# Mutating a Nanobody Against a DUF2508 Domain-Containing Protein

The target is a DUF2508 domain-containing protein.

Target sequence: MEELHAWRSRHHNFKIELLKLSKKIEETENTSDILFYQEICEKYAYHLKKIESACYDKVGVTICGCNFNPEHCTD

Starting nanobody sequence: EVQLVESGGGLVQAGGSLRLSCAASGFTSDILTEYWYRQAPGKQRVVVASIWRSGLIIYSNSVKGRFTISRDNAKNTVYLQMNSLKPEDTAVYYCARLTADGDIARKHWGQGTQVTVSS

Predicted complex (target, then binder):
């Protein structure tokens, strides 16, 4: 389905941003900055769950087909 | 004196399971993140799983769906359940803990435990 591709692309983009921030935390020493980045990551994680739920409601399948498989959920 | 001690490593056949434990002692600072890292021979040490103070859990793509991180607060211990093991999972596994030490966050490391997955 063409809509599934759009949902997967949106999900992938947010996942990339989450992982970038997670890596930035590893390079950060300031506690306040880490807490701020963690808060942003938590908002990205929430949004990813909303995208997954909306895709399932709209298309009837998970982002990665019928079963979640992170190794096959690439662009 | 703060200490992280890993256990549960060993030799296992492909498709098998292992459960790693990371027992912590001596910590008084707030915990920001608890990690499992791994380092294969000749490779960089990389994160495979983390659990954050909010309860957020993040896995690397290579282990998602096969590994599960969890915490037992009563035992001050973090676990890594590793299922469907592959030879590519062969590495020294390290737990780490990121703590708030005033304005500076400090990462603490365990000594590592060897996991070897035979084909």
């Amino acid at each position: 389905m063409e809509e599934l591709h759009a949902w997967r692309s949106r999900h992938h983009n947010f996942k990339i941003e989450l992982l970038k921030l997670s890596k930035k935390i590893e390079e950060t020493e300031n506690t306040s900055d880490i807490l701020f980045y963690q808060e942003i990551c938590e908002k990205y994680a929430y949004h990813l769950k909303k995208i997954e739920s909306a895709c399932y409601d709209k298309v009837g399948v998970t982002i990665c087909g019928c079963n979640f498989n992170p190794e096959h959920c690439t662009d | 004196e703060v200490q992280l001690v890993e256990s549960g490593g060993g030799l296992v056949q492909a498709g098998g399971s292992l459960r790693l434990s990371c027992a912590a002692s001596g910590f008084t600072s707030d915990i920001l993140t608890e990690y499992w890292y791994r380092q294969a021979p000749g490779k960089q040490r990389v994160v495979v799983a983390s659990i954050w103070r909010s309860g957020l859990i993040i896995y690397s793509n290579s282990v998602k769906g096969r590994f599960t991180i969890s915490r037992d607060n009563a035992k001050n211990t973090v676990y890594l359940q590793m299922n469907s093991l592959k030879p590519e999972d062969t590495a020294v596994y390290y737990c780490a803990r990121l703590t708030a030490d005033g304005d500076i966050a400090r990462k603490h490391w365990g000594q590592g435990t060897q996991v070897t997955v035979s084909s």

All structures and binding outcomes here are computational predictions, and none has been measured.

## The CDR loops and the target's helices

Per the model, binding after R53N/I104T moves downward relative to the starting design, our first incumbent. In the binder's CDR2, R53 rests against target L35, whereas N53 only grazes target K49. In CDR3, I104 lightly touches target E29 and T31, whereas T104 hydrogen-bonds through its backbone to target Y46. These new partners reflect a different docking pose, so the loss cannot be read as a simple local effect.

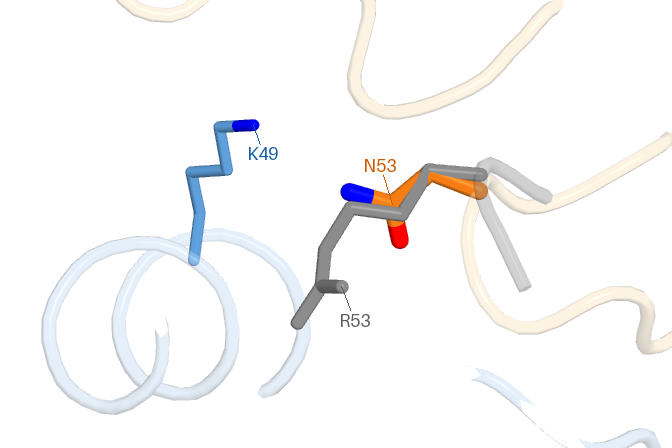
R53N near target K49, with the old binder laid onto the new pose; in close-ups the old side chain is gray, the new one orange and target residues blue. These views use one predicted model apiece and draw its polar contacts as dashes; the text goes by what most predictions agree on, which may be fewer bonds.

Mutant R53T/L98V is predicted to be strongly affinity-lowering. In the incumbent, binder R53 and L98 lie against target L35 and I34, respectively. Both replacements are shorter and branch close to the backbone, so they may fail to reach this hydrophobic pair. The mutant has no reliable pose in which to check that idea.

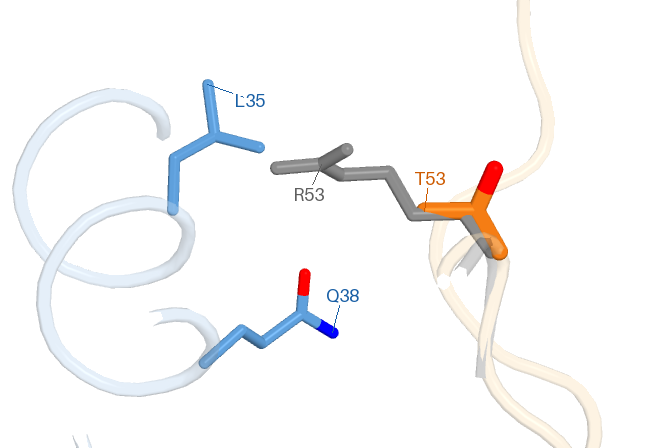
R53T near target L35 and Q38, with the mutant laid onto the incumbent's pose.

In simulations of the complex, L56K/I58Y/A105R is predicted to bind far less favorably than the incumbent. Beforehand, binder L56 contacts target C41 and E42, binder I58 meets target L18, and the backbone of binder A105 hydrogen-bonds to target E29 and T31. Long charged chains and an aromatic ring could crowd these sites, but the model cannot place the mutant with confidence.

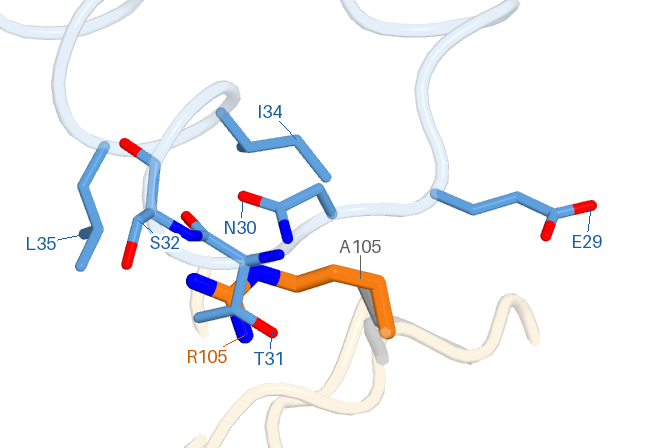
A105R near target E29, T31, I34 and L35, with the mutant laid onto the incumbent's pose.

Now T33I/L56V/L98N versus the incumbent: the mutant is predicted to bind much more weakly. Isoleucine lacks the hydroxyl with which binder T33 bonds to target Q38. Valine shortens the side chain facing target C41 and E42, and asparagine offers a polar amide to hydrophobic target I34. No dependable pose emerges, and any of these changes could contribute.

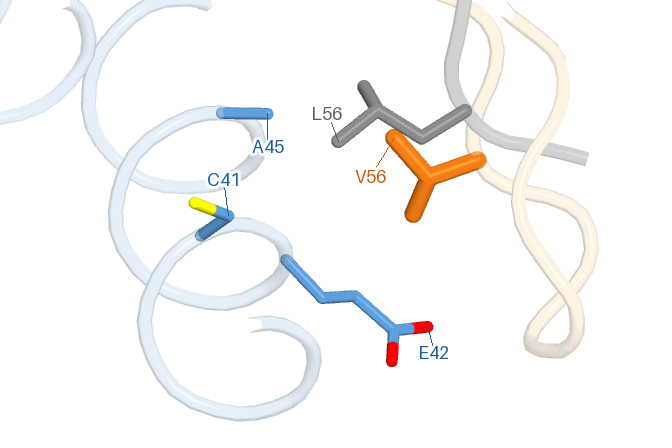
L56V with target C41, E42 and A45.

The R53Y/S54R/D103W mutant's modelled engagement with the target fades. The original residues contact target L35, E42 and T31, respectively, but the mutant docks differently. Binder Y53 now lies against target A45, L48 and E52, binder R54 forms a salt bridge with target E52, and binder W103 meets target Y46 and K50. Plausible new contacts need not make up for the arrangement they replace.

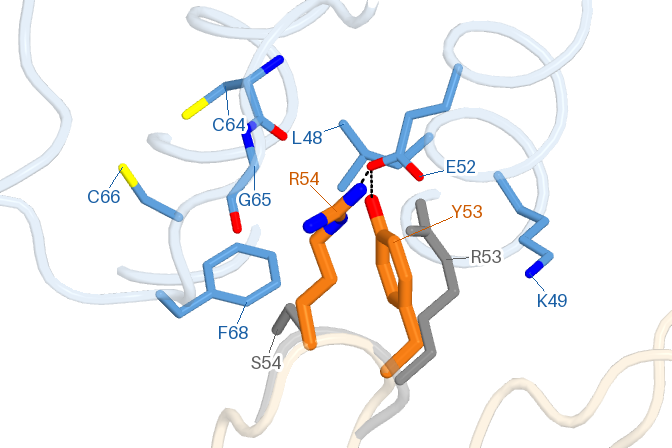
S54R and R53Y near target L48, E52, G65 and F68, with the old binder laid onto the new pose.

L32H, applied to the binder's CDR1, yields a much looser binder in the prediction. L32 hydrogen-bonds to target Q38 through its backbone, which histidine could in principle also do, yet the mutant finds no convincing pose. Because this mutation stands alone, the side chain is implicated: a polar ring probably sits poorly near target I34 and L35.

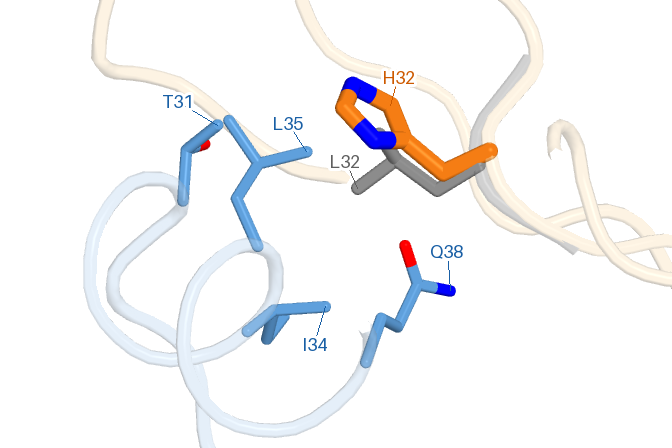
L32H near target T31, I34, L35 and Q38, with the mutant laid onto the incumbent's pose.

After I58L/D103N/K107D, computed binding moves sharply downward, and the pose becomes uncertain. In the incumbent, binder I58 contacts target L18, the backbone of binder D103 bonds to target T31, and binder K107 brushes target E26. An aspartate near that glutamate could be repelled, although the accompanying mutations may matter as much.

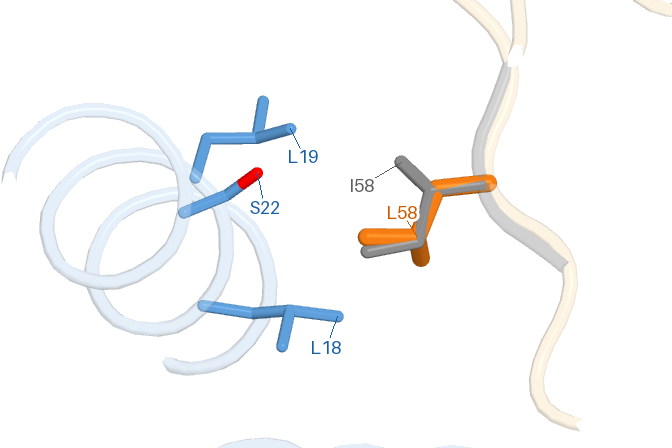
I58L near target L18, L19 and S22, with the mutant laid onto the incumbent's pose.

## Around target Q38 and E42

Mutant D30S/T33Q/T99V is predicted to be affinity-enhancing. Binder positions 30 and 99 have no steady target contact before or after. T33 gives up its hydrogen bond to target Q38, and Q33 only skims target I25 and Q38, so the local contacts do not explain the gain. Elsewhere, binder Y59 settles against target N67 and forms backbone hydrogen bonds with it, suggesting a subtle change in seating. All three mutations are carried forward.

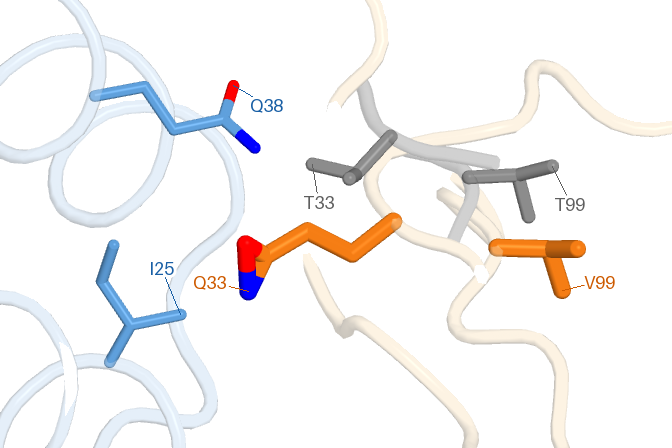
T33Q and T99V with target I25 and Q38.

In simulations, S54R/I104T is predicted to bind more favorably than the new incumbent. Binder S54 touches and hydrogen-bonds to target E42; R54 keeps the contact and forms a salt bridge with that acidic side chain. Binder R53 also gains a hydrogen bond to target Q38, while position 104 still only grazes target E29 and T31.

Charge pairing is a plausible explanation, although R54 is not tested alone. Both mutations join the incumbent, even though each appeared earlier in a losing combination with a different pose.

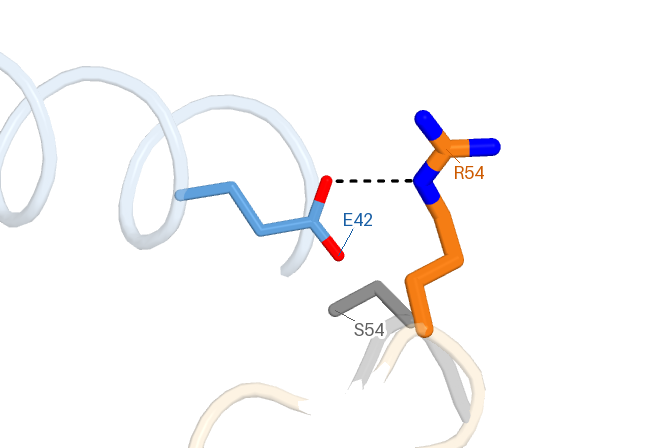
S54R with target E42.

Next, W52F versus the incumbent: the mutant is predicted to bind tighter. Binder W52 lies against target S22, I25, Q38 and C41, and phenylalanine keeps all but S22. New packing appears between binder L32 and target T31, binder V47 and target E26, and binder L56 and target A45. Meanwhile, binder Q33 loses packing against target I25, and binder R53 loses its bond to target Q38.

The smaller ring may let the surrounding surfaces fit together better. As a lone mutation, W52F earns the credit and is kept.

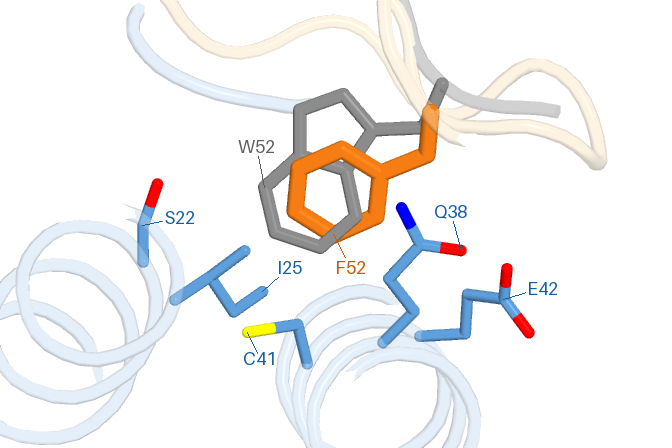
W52F with target S22, I25, Q38, C41 and E42.

With Q33D/R53S, engagement with the target is expected to fade. In the current incumbent, binder Q33 hydrogen-bonds to target Q38, which the shorter aspartate hardly reaches. Binder position 53 makes only glancing contact as either arginine or serine. Farther away, binder I58 shifts from target F68 to target L18 and S22, and binder K64 loses a hydrogen bond to target N67. The cost may therefore be both local and distant.

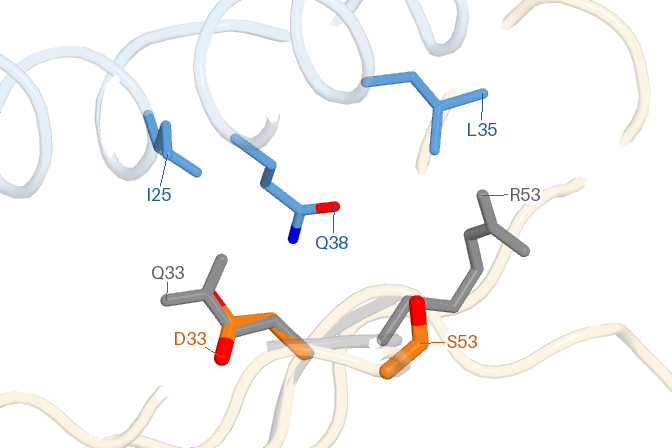
Q33D and R53S with target I25, L35 and Q38.

## CDR2 between target C41 and the N67 loop

L56H, applied to the incumbent, yields a looser binder in the model. Binder L56 spans target C41, E42 and A45, whereas histidine retains only E42. Binder F52 gains contact with target E42, but binder I58 leaves target F68 and binder Y59 loses its backbone bonds to target N67. Leucine's nonpolar shape seems to suit this helical patch and help hold the neighboring strand against the target's loop.

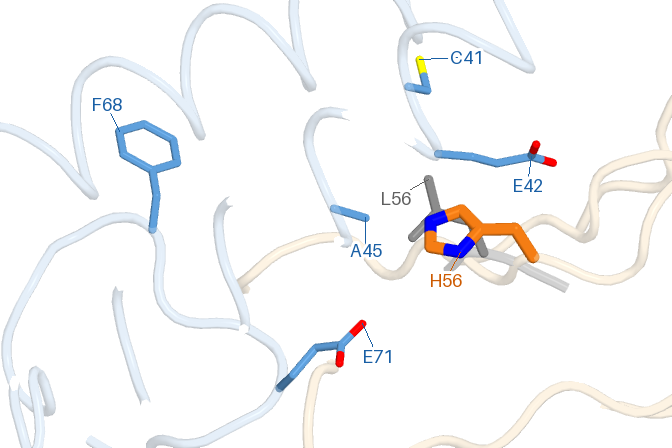
L56H with target C41, E42, A45 and F68.

Per the model, binding after L56K moves downward. Lysine keeps contact with target E42 and A45 but loses target C41, and its positive charge produces no salt bridge. The backbone bonds from binder Y59 to target N67 disappear again, as does the packing of binder L32 against target I34. A nearby acid is apparently not enough to make lysine a good substitute for leucine.

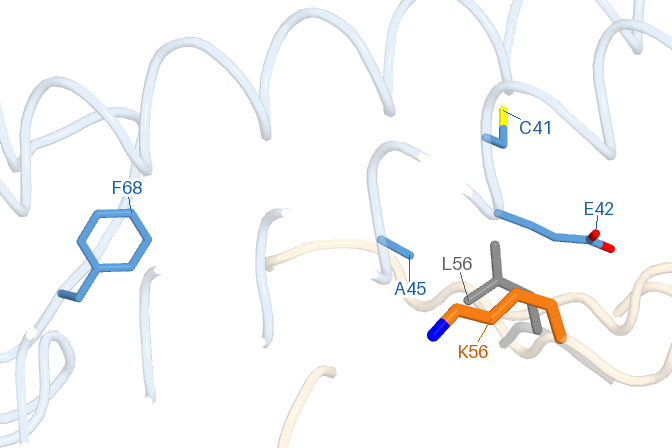
L56K with target C41, E42, A45 and F68.

Mutant L56R/Y59L is computed to be strongly affinity-lowering. Binder R56 loses target C41 and forms a salt bridge with target E42, but binder R54 loses its own, so the bridge merely changes hands. Binder Y59 had bonded to target N67 and rested against both it and target P70, whereas L59 just brushes target L19. Binder I58 also moves from target F68 to target L18. Letting go of the loop may account for much of the loss.

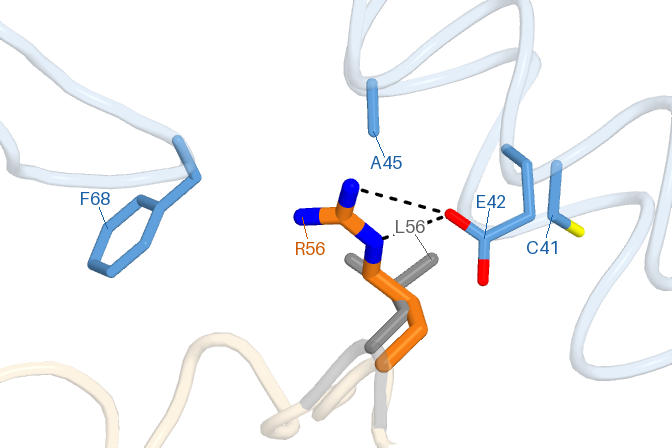
L56R with target C41, E42, A45 and F68.

In simulations, F52V/Y59F/A100L is predicted to bind far less favorably than the incumbent. Valine removes the ring that covers target I25, Q38 and C41. Phenylalanine drops the tyrosine hydroxyl near target N67 and P70, and leucine adds bulk where alanine scarcely touches target T31. With no trustworthy pose, the individual effects remain unresolved.

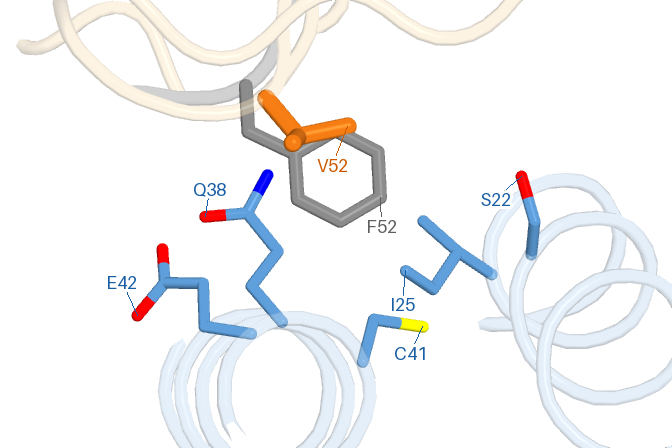
F52V near target I25, Q38 and C41, with the mutant laid onto the incumbent's pose.

## The flanks at target I34 and F68

Take L32I versus the incumbent: they are predicted to bind about the same. Isoleucine keeps the contact with target T31 and the backbone bond to target Q38, but gives up leucine's packing against target I34 and L35. Binder R53 gains a backbone bond to target Q38, which may compensate. Considered alongside L32H in the starting design, this suggests a preference for aliphatic side chains. The incumbent keeps L32.

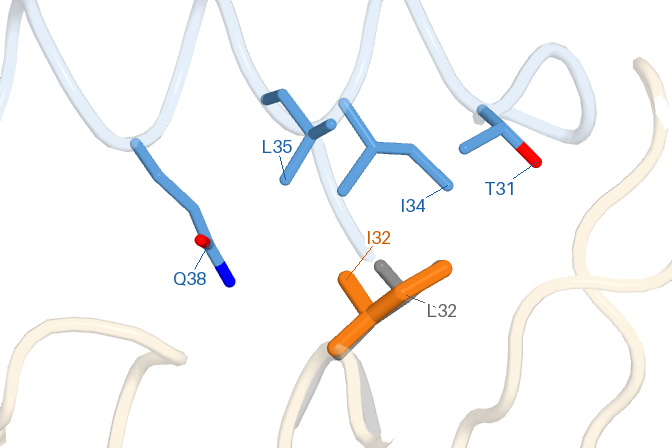
L32I with target T31, I34, L35 and Q38.

The R54S/I58L mutant's predicted engagement with the target weakens. Returning to serine trades the salt bridge with target E42 for a hydrogen bond, and binder L58 lies against target L18 where I58 met target F68. Binder Y59 also loses its backbone bonds to target N67, and binder L32 its packing against target T31. Either mutation could be responsible, and neither is kept.

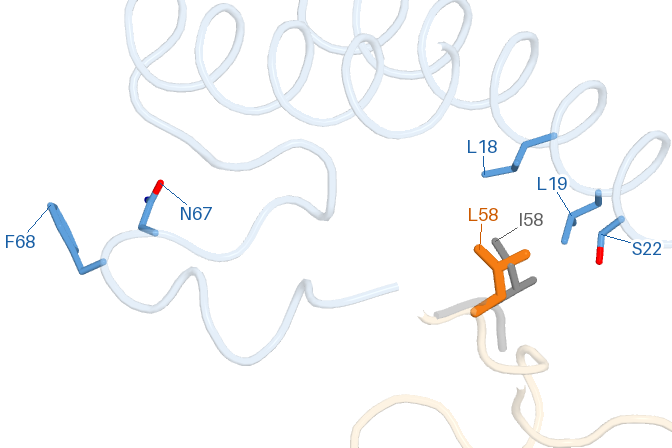
I58L with target L18, L19, S22, N67 and F68.

## The whole interface

The best design overall carries D30S/T33Q/W52F/S54R/T99V/I104T. It is predicted to bind far better than the starting nanobody, and its interface is modelled with confidence.

Final sequence: EVQLVESGGGLVQAGGSLRLSCAASGFTSSILQEYWYRQAPGKQRVVVASIFRRGLIIYSNSVKGRFTISRDNAKNTVYLQMNSLKPEDTAVYYCARLVADGDTARKHWGQGTQVTVSS

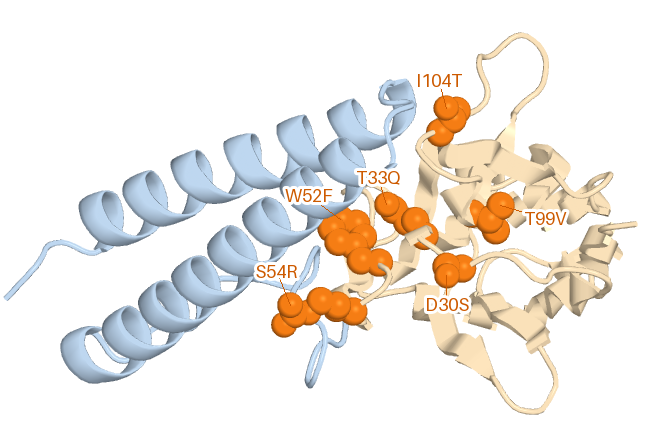
The final complex, with the target pale blue, the binder pale orange and side chains that differ from the start as orange spheres.

Against the target's helices, the predictions favor well-fitted nonpolar side chains. Single mutations give the clearest guidance: phenylalanine over tryptophan at binder position 52, facing target I25, Q38 and C41; leucine at binder position 56, facing target C41, E42 and A45; and leucine or isoleucine at binder position 32. Binder L98 covers target I34, although its replacements were tried only in combinations.

Around that core, the favored design pairs binder Q33 with target Q38, binder Y37 with target E26, and positively charged binder R54 with target E42. On one flank, the backbone of binder G102, D103 and A105 holds target E29 and T31. On the other, binder I58 and Y59 meet target N67, F68 and P70, supported by framework residues N61 and K64. Loss of the Y59 backbone bonds repeatedly accompanies weaker predicted binding.

The predictions disfavor histidine at binder position 32 and histidine or lysine at 56. More tentatively, they argue against a second arginine competing for target E42, smaller side chains at binder position 98, and changes that draw CDR2 away from the target's N67 loop.